The target was a 4Fe4S-binding SPASM domain-containing protein from Nitrospirota, or possibly one domain of it: MIYWLHIARQNDRTMLHKDRCPAVPSHNITTDFWEGGWFEYPDKERALAAMEQSGTNDHRKCPLCKP

The starting binder was an antibody Fv: VH: EVQLVQSGAEVKKPGSSVKVSCKASGGTFSKYGYSWVRQAPGQGLEWMGGIIHSLDAINYAQKFQGRVTITADESTSTAYMELSSLRSEDTAVYYCARAPLSTSSGGNYRISWGQGTLVTVSS VL: NFMLTQPHSVSESPGKTVTISCTRSSGKIEDYNVYWYQQRPGSAPTTVIYRNNKRPSGVPDRFSGSIDSSSNSASLTISGLKTEDEADYYCQSSDSSTPGRVFGGGTKLTVL

Backbone model:
Amino acid sequence: MIYWLHIARQNDRTMLHKDRCPAVPSHNITTDFWEGGWFEYPDKERALAAMEQSGTNDHRKCPLCKP
Amino acid sequence: EVQLVQSGAEVKKPGSSVKVSCKASGGTFSKYGYSWVRQAPGQGLEWMGGIIHSLDAINYAQKFQGRVTITADESTSTAYMELSSLRSEDTAVYYCARAPLSTSSGGNYRISWGQGTLVTVSS
Amino acid sequence: NFMLTQPHSVSESPGKTVTISCTRSSGKIEDYNVYWYQQRPGSAPTTVIYRNNKRPSGVPDRFSGSIDSSSNSASLTISGLKTEDEADYYCQSSDSSTPGRVFGGGTKLTVL
Repeated sequence: MIYWLHIARQNDRTMLHKDRCPAVPSHNITTDFWEGGWFEYPDKERALAAMEQSGTNDHRKCPLCKP
Repeated sequence: EVQLVQSGAEVKKPGSSVKVSCKASGGTFSKYGYSWVRQAPGQGLEWMGGIIHSLDAINYAQKFQGRVTITADESTSTAYMELSSLRSEDTAVYYCARAPLSTSSGGNYRISWGQGTLVTVSS
Repeated sequence: NFMLTQPHSVSESPGKTVTISCTRSSGKIEDYNVYWYQQRPGSAPTTVIYRNNKRPSGVPDRFSGSIDSSSNSASLTISGLKTEDEADYYCQSSDSSTPGRVFGGGTKLTVL
């Protein structure tokens, strides 16, 4: 199952989402890897590992899709 | 001080490929994102793509999609950019640049640039 | 997709103040960080402003960055101009819908 990270370095935050979460953009674009953006992973384990390597300190799970 | 050291200048024929290396002399490789930016003679800066190895994230500018391959070797702290199907319009200085992933760097947030690699494409 | 538009050139006398503009064609300038790079002839770029208005260590405080949402632009301001400030200056930004980074066309600063 695909998982998404939203990395927002301005806010020192990374948010985990499930595939098809309403908060995930309808297009699959990684936008600005310096400042963050949306990153797609093939499973939860890889998404959680990337969250730990994100360089952000505030790691959260999306309250809408509850990953 | 962090230095990004790039491979030397190359002269290539149209239709061939070039692979430029960018070795970091300091800092933990996985704590940085790397970009490749080129500059044709007398022109401005043009982003080609980038890699964040620790996030398994690679992006390419649409213009170069299909011709550019960006890779990294964490064990040697080296990023690579390979550009294929070279044309004379690809004659440029190719720069690597890196930025820290950490959001709490304060006054030491710095985008570091390599010295540049001249690639000349001529028949 | 968006573009960043800079004046081709600006000039000013030593000791004076110059402002280089960077206007964003679509999306709000204030929603994405702006970076400024200095490039002297024959040299690689160096960062003079990051995240809109912050200076890396070693960059003099006479360099400042700002955002103007009403004109949808960013500005690099250099006060107390010195001849060593003569260089090309590039702004750079991004957005959530465009992969990677977008550079402005560059501005040649001449110090007369």

Binder residues are marked HC (heavy chain) or LC (light chain) and numbered sequentially along each chain; unmarked residues belong to the target. All structures were modeled, and every effect on binding was computed rather than measured.

The site centered on the target segment from D32 to E35. HC W47 and HC I52 lay against F33, while HC S35, HC A99 and LC R101 met W34, and the light chain hydrogen-bonded to the flanking acids. CDR-H2 also reached F39, Y41 and the helical residues A50 and Q53, and CDR-H3 reached R9, D12 and G55.

## Design 1

HC L101D and LC D95G were made in the starting binder. The CDR-H3 leucine had rested against R9 and hydrogen-bonded to it through its backbone; the CDR-L3 aspartate had grazed D32. The swaps were predicted to leave the binder less able to bind and were dropped. No reliable pose emerged, so contacts could not explain the result.

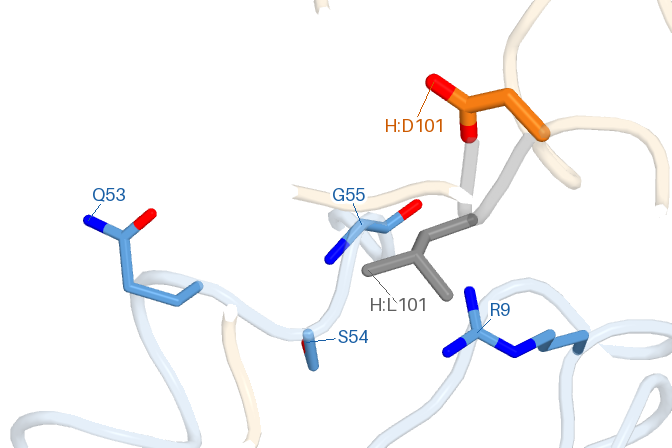
HC L101D is shown with the old side chain in gray, the new one in orange, and target R9, Q53, S54 and G55 in blue. These views use one predicted model apiece and draw its polar contacts as dashes; the text follows the consensus of the predictions, so the two can differ.

## Design 2

HC T103S was paired with LC S97Y. The threonine had touched R9 and hydrogen-bonded to D12 and the G55 backbone; LC S97 had no stable contact. The variant was expected to bind about as well as the starting binder and was not kept. HC S103 lost the D12 hydrogen bond but held the other contacts, and LC Y97 reached P25. Both changes may have been minor, or they may have canceled out.

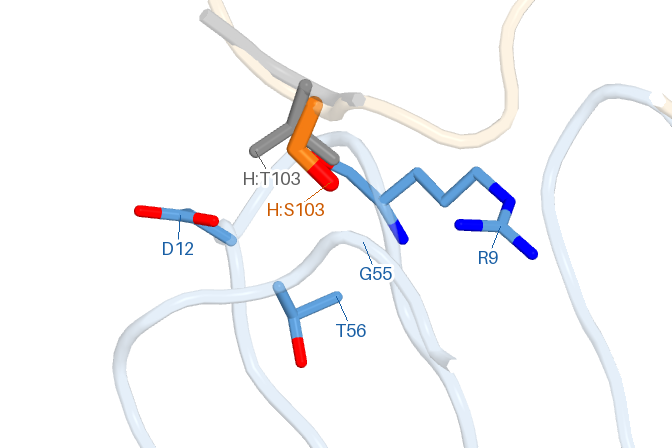
HC T103S is shown with target R9, D12, G55 and T56.

## Design 3

HC I111W accompanied LC N33V. The CDR-H3 isoleucine had made no lasting contact, whereas the CDR-L1 asparagine had hydrogen-bonded to E35. With these swaps, modeled binding appeared enhanced, and this became the best design so far.

HC W111 settled against W34, which HC S35 no longer touched. LC V33 still lay against E35 without the hydrogen bond, and LC R51 joined it there. The large indole may have buried W34 more fully, although neither swap was tested alone.

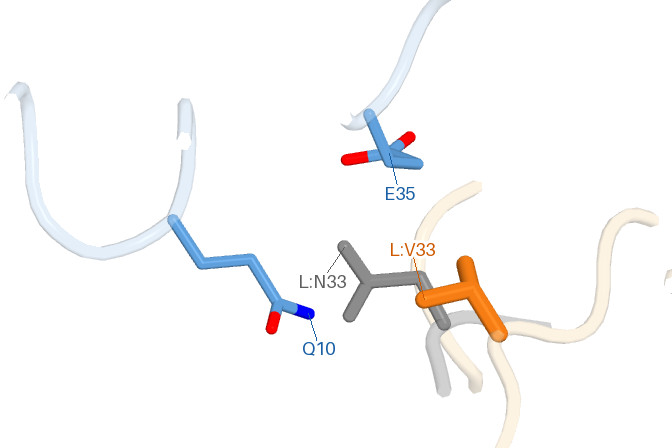
LC N33V is shown beside target Q10 and E35.

## Design 4

HC N59R was combined with LC D95S. The CDR-H2 asparagine had contacted F33, and the aspartate had brushed T30 and T31. The pair was predicted to leave the binder better able to bind, and both swaps were carried forward.

HC R59 spanned F33 and F39 and hydrogen-bonded to the W38 backbone, while HC W47 regained contact with F33. LC S95 stayed peripheral. Arginine plausibly suited this spot because it can lie along aromatic rings while donating a hydrogen bond, though removing the light-chain charge may also have helped.

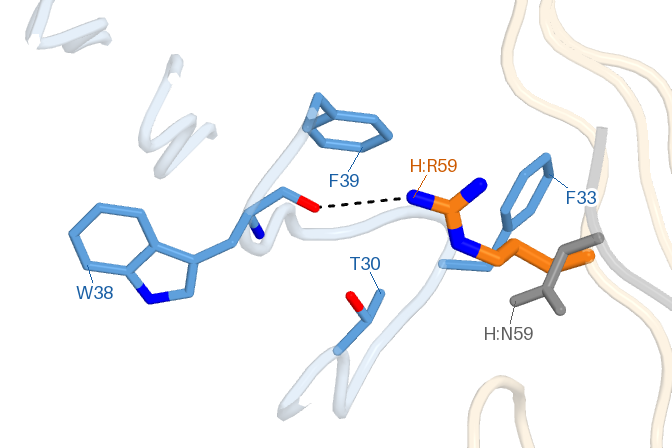
HC N59R is shown among target T30, F33, W38 and F39.

## Design 5

HC Y34L and HC L101A replaced a CDR-H1 tyrosine that had grazed F33 and the leucine that lay against R9 and W34. The variant was expected to bind far less tightly than the best design so far and was discarded. It had no dependable pose. Lost leucine packing or weaker support for the loops were possible causes, but neither could be confirmed.

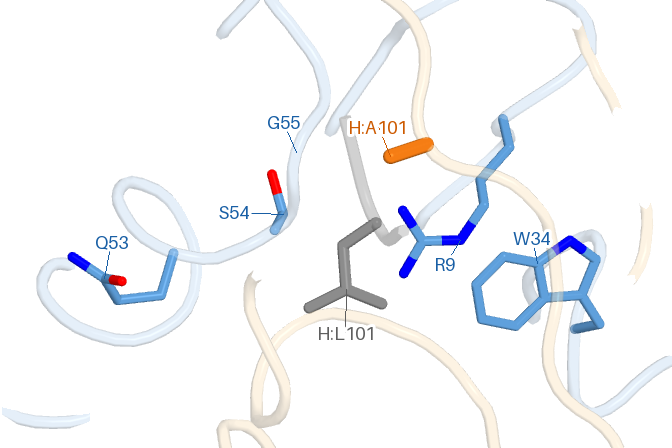
HC L101A is laid onto the earlier design's pose, near target R9, W34 and Q53.

## Design 6

LC Y35K came with LC S96M. The CDR-L1 tyrosine had both pressed against E35 and hydrogen-bonded to it; the serine had lightly touched T31. In their presence, predicted binding appeared diminished, and neither swap was kept.

LC K35 only skimmed W34 and formed no salt bridge with E35, while LC M96 brushed N28 and T30. Some contacts formed elsewhere, but LC R51 left E35, HC W47 left F33 and HC S104 left N57. A complementary charge seemed a poor substitute for a hydroxyl positioned by a rigid ring.

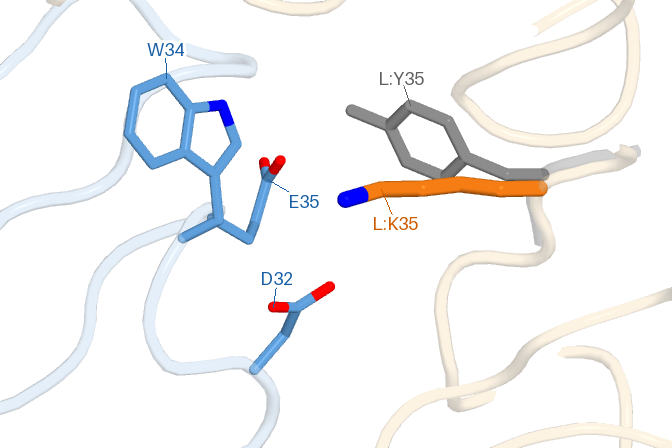
LC Y35K is shown with target D32, W34 and E35.

## Design 7

HC S104H was paired with LC Y35K. The CDR-H3 serine had hydrogen-bonded to N57, and the tyrosine to E35. The swaps were predicted to leave the binder less able to bind and were set aside. HC H104 hydrogen-bonded to both D12 and N57, but LC K35 made only glancing contact with W34 and E35. Two declines with different partner swaps pointed to loss of the tyrosine as the likely cause.

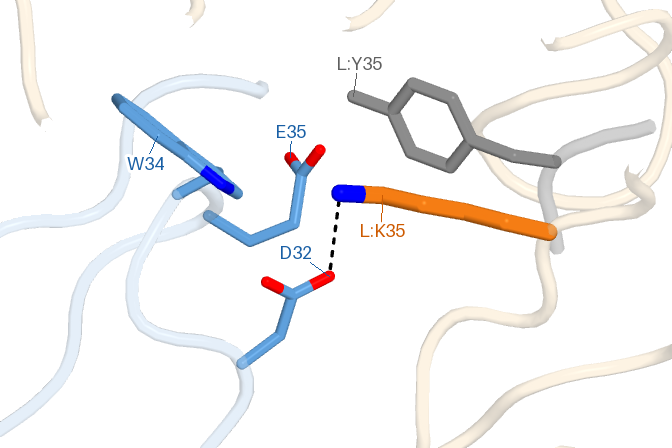
Target D32, W34 and E35 are drawn around LC Y35K.

## Design 8

HC T103Q and HC N108E both altered CDR-H3. The threonine had engaged R9, D12 and G55, whereas the asparagine had no regular partner. The variant was expected to bind less tightly than the best design so far and was dropped. Neither new residue held a stable contact, and HC S104 lost its bond to N57. The longer glutamine probably fitted poorly where the loop backbone approached G55.

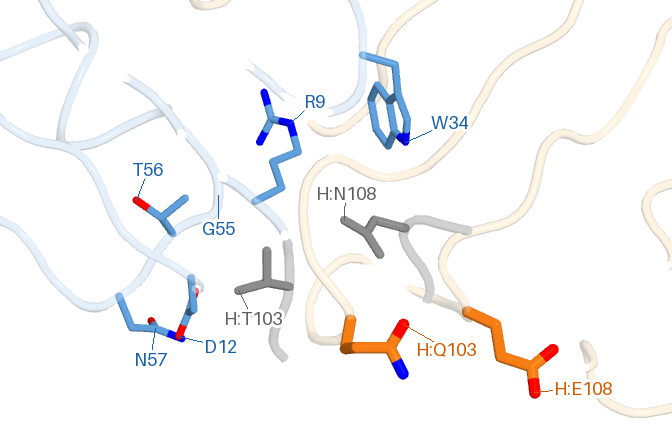
HC T103Q and HC N108E are shown with target R9, D12, G55 and N57.

## Design 9

HC S104K was combined with LC D31K. The serine had hydrogen-bonded to N57; the CDR-L1 aspartate had made no persistent contact. With both lysines present, computed binding appeared enhanced, and this became the best design so far.

HC K104 exchanged the N57 bond for a salt bridge with D12, while LC K31 found no steady partner. The salt bridge was the likeliest explanation, although the light-chain charge reversal might also have favored this acidic site from a distance.

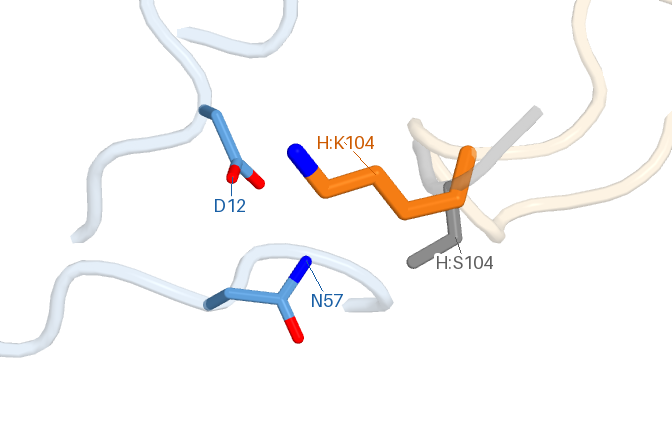
HC S104K is shown beside target D12 and N57.

## Design 10

HC L101Q accompanied LC S95H. The leucine had rested on W34 and bonded to R9 through its backbone; the serine had grazed T31 and D32. The swaps were predicted to leave the binder about as able to bind as before and were not adopted.

HC Q101 kept those contacts, touched S54 and added hydrogen bonds to R9 and the Q53 backbone. LC H95 brushed T30. The extra bonds may only have repaid the cost of removing a polar amide from water.

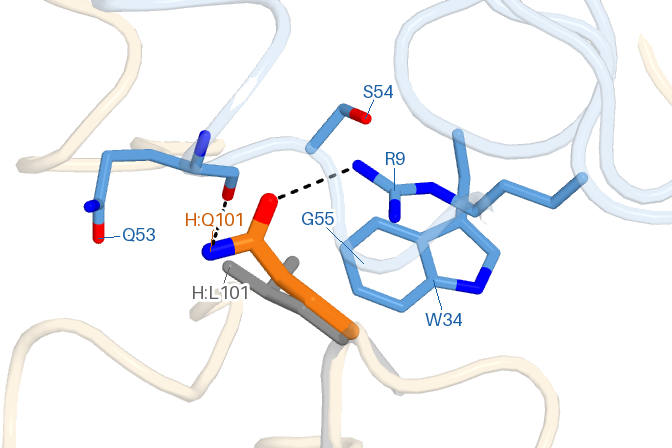
HC L101Q is shown among target R9, W34, Q53 and S54.

## Design 11

HC R59N and LC S95D restored two starting residues. The arginine had engaged F33, F39 and the W38 backbone, while the serine had skimmed T31 and D32. The variant was expected to bind less tightly than the best design so far and was rejected. HC N59 touched only F33, and LC D95 had no stable contact. This mirrored design 4 and again suggested that the arginine's reach mattered.

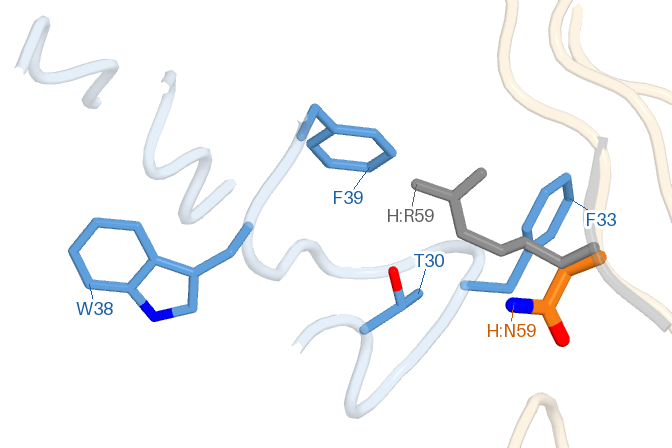
HC R59N is shown with target F33, W38 and F39.

## Design 12

HC R59Y was paired with LC V33R. The arginine had bridged F33, W38 and F39, and the valine had lain against Q10 and E35. With these swaps, modeled binding appeared greatly diminished, and they were discarded.

The binder adopted a different pose. HC Y59 met F33 and W34 and bonded to the Q53 and G55 backbones, while LC R33 ran along T30 to D32 and formed a salt bridge with E35. These contacts probably reflected a poorer fit, adopted because the original pose could not accommodate the new side chains.

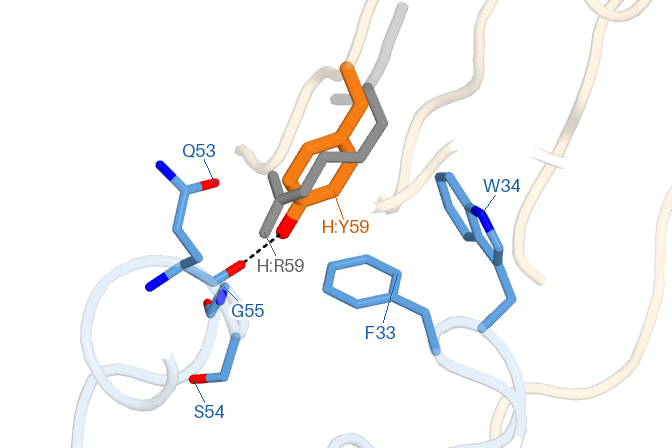
HC R59Y is shown with the old binder laid onto the new pose, near target F33, W34, Q53 and G55.

## Design 13

HC N108D came with LC G100P. The asparagine had no steady partner, but the CDR-L3 glycine had formed a backbone-to-backbone hydrogen bond with T31. The pair was predicted to leave the binder less able to bind and was not kept. LC P100 lost that bond and only grazed D32 and F33, and HC T103 left T56. Proline lacks an amide hydrogen and restricts the backbone, either of which could have disrupted the pairing.

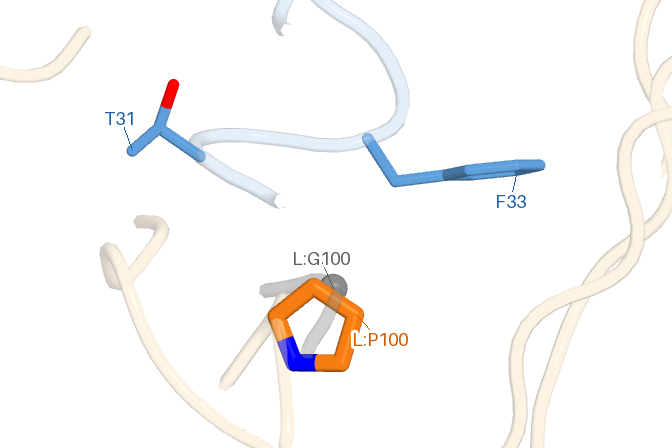
LC G100P is shown beside target T31 and F33.

## Design 14

HC T103Y and LC Y35N replaced the threonine nestled among R9, D12, G55 and T56 and the tyrosine bonded to E35. The variant was expected to bind far less tightly than the best design so far and was dropped.

HC Y103 gave up the D12 and G55 bonds, lying against R9, Q10 and W34 and bonding to E35. LC N35 made no lasting contact, LC R51 lost its salt bridge with E35, and HC L101 shifted from W34 to R9. Disturbing two polar anchors together probably explained the size of the decline.

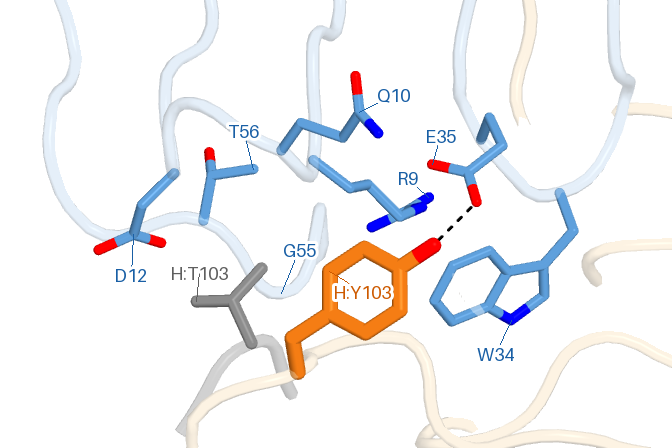
HC T103Y is shown among target R9, Q10, D12, W34, E35 and G55.

## Design 15

HC A57Y was combined with HC S102L. The CDR-H2 alanine had sat against F39, and the serine had brushed G55. In their presence, predicted binding appeared sharply diminished, and neither swap was retained.

HC Y57 touched F33 and F39, but HC R59 lost F39 and LC S94 lost its hydrogen bond to D32. HC L102 still only skimmed G55. The tyrosine may have crowded an already filled patch, though the leucine could also have disturbed CDR-H3.

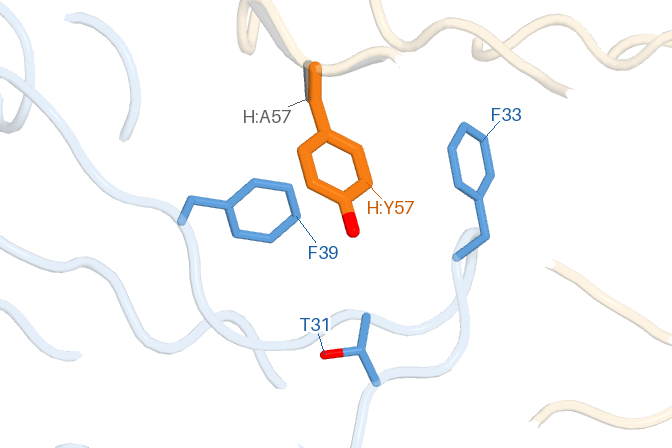
HC A57Y is shown with target T31, F33 and F39.

## Design 16

HC K31T and HC G33V altered CDR-H1, where the lysine had grazed Q53 and the glycine W34. The swaps were predicted to leave the binder much less able to bind and were rejected.

HC T31 had no stable contact, while HC V33 pressed against F33 and W34. HC W47 lost F33, and HC L55 traded I7 and S54 for Q53. Adding a branched side chain where glycine had left room may have displaced the neighboring contacts.

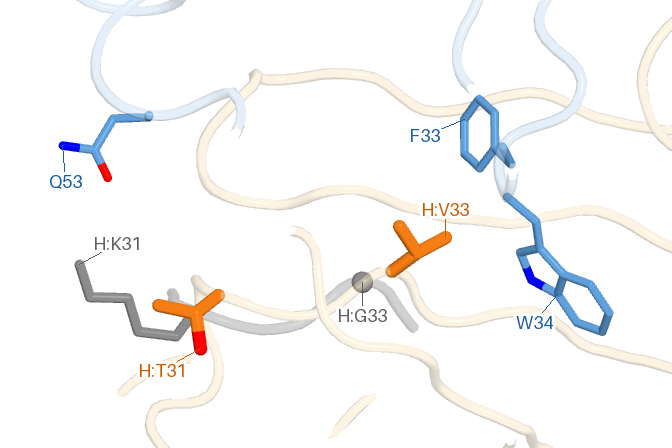
HC G33V and HC K31T are shown with target F33, W34 and Q53.

## Design 17

HC R59N was paired with LC G100P. The arginine had covered F33 and F39 and bonded to the W38 backbone; the glycine had bonded to the T31 backbone. The variant was expected to bind far less tightly than the best design so far and was discarded.

HC N59 kept only F33, and LC P100 lay against D32. Both hydrogen bonds were gone, and added packing at R9 and W34 apparently did not compensate. Each swap had featured in a smaller decline, suggesting that their costs accumulated.

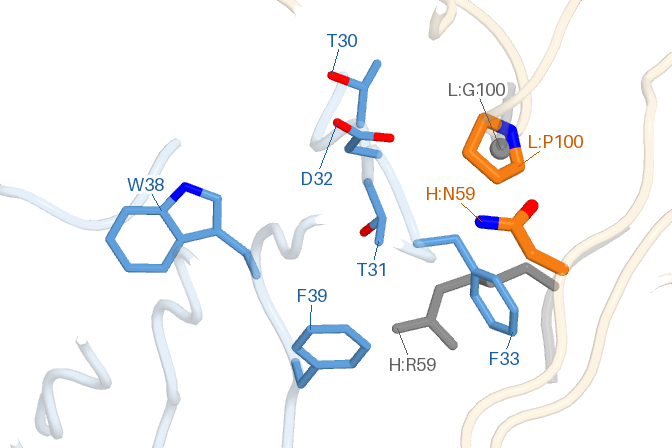
HC R59N and LC G100P are shown with target T31, D32, F33, W38 and F39.

## The resulting binder

Design 9 was the best overall, carrying HC N59R, HC S104K, HC I111W, LC D31K, LC N33V and LC D95S. It was predicted to bind far better than the starting binder, with moderate confidence in the modeled interface.

Its sequence was: VH: EVQLVQSGAEVKKPGSSVKVSCKASGGTFSKYGYSWVRQAPGQGLEWMGGIIHSLDAIRYAQKFQGRVTITADESTSTAYMELSSLRSEDTAVYYCARAPLSTKSGGNYRWSWGQGTLVTVSS VL: NFMLTQPHSVSESPGKTVTISCTRSSGKIEKYVVYWYQQRPGSAPTTVIYRNNKRPSGVPDRFSGSIDSSSNSASLTISGLKTEDEADYYCQSSSSSTPGRVFGGGTKLTVL

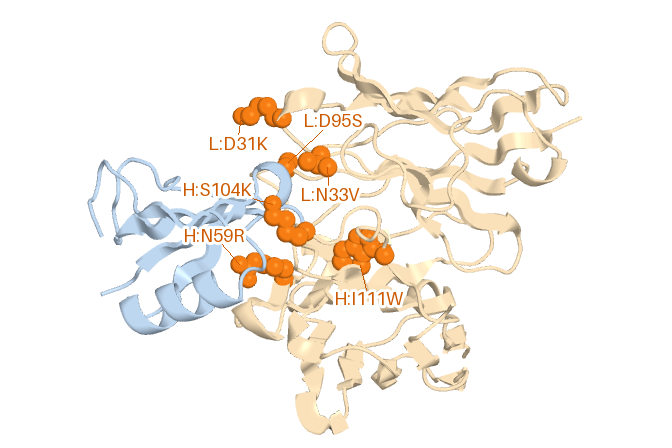
The final complex is shown with the target in pale blue, the binder in pale orange and the side chains that differ from the start as orange spheres.

The predictions favored close cover of the target's aromatic residues: HC W47 and HC I52 on F33, HC L55 and a small HC A57 on F39, and HC A99 and a large aromatic HC W111 on W34. Arginine at HC 59 linked F33 and F39 to the W38 backbone. HC 101 seemed to need a fairly long, uncharged side chain, either leucine or glutamine.

Around this core, the models favored well-placed partners for the acids: HC K104 and a small hydroxyl residue at HC 103 for D12, LC Y35 and LC R51 for E35 with a compact LC V33 alongside, and LC S94 for D32.

Because the swaps came in pairs, preferences at single positions remained inferences. With that limit, the predictions argued against bulk at HC 33, HC 57, HC 103 or LC 33, shortening HC L101, replacing HC R59 or LC Y35, and putting proline in place of LC G100, whose backbone paired with T31.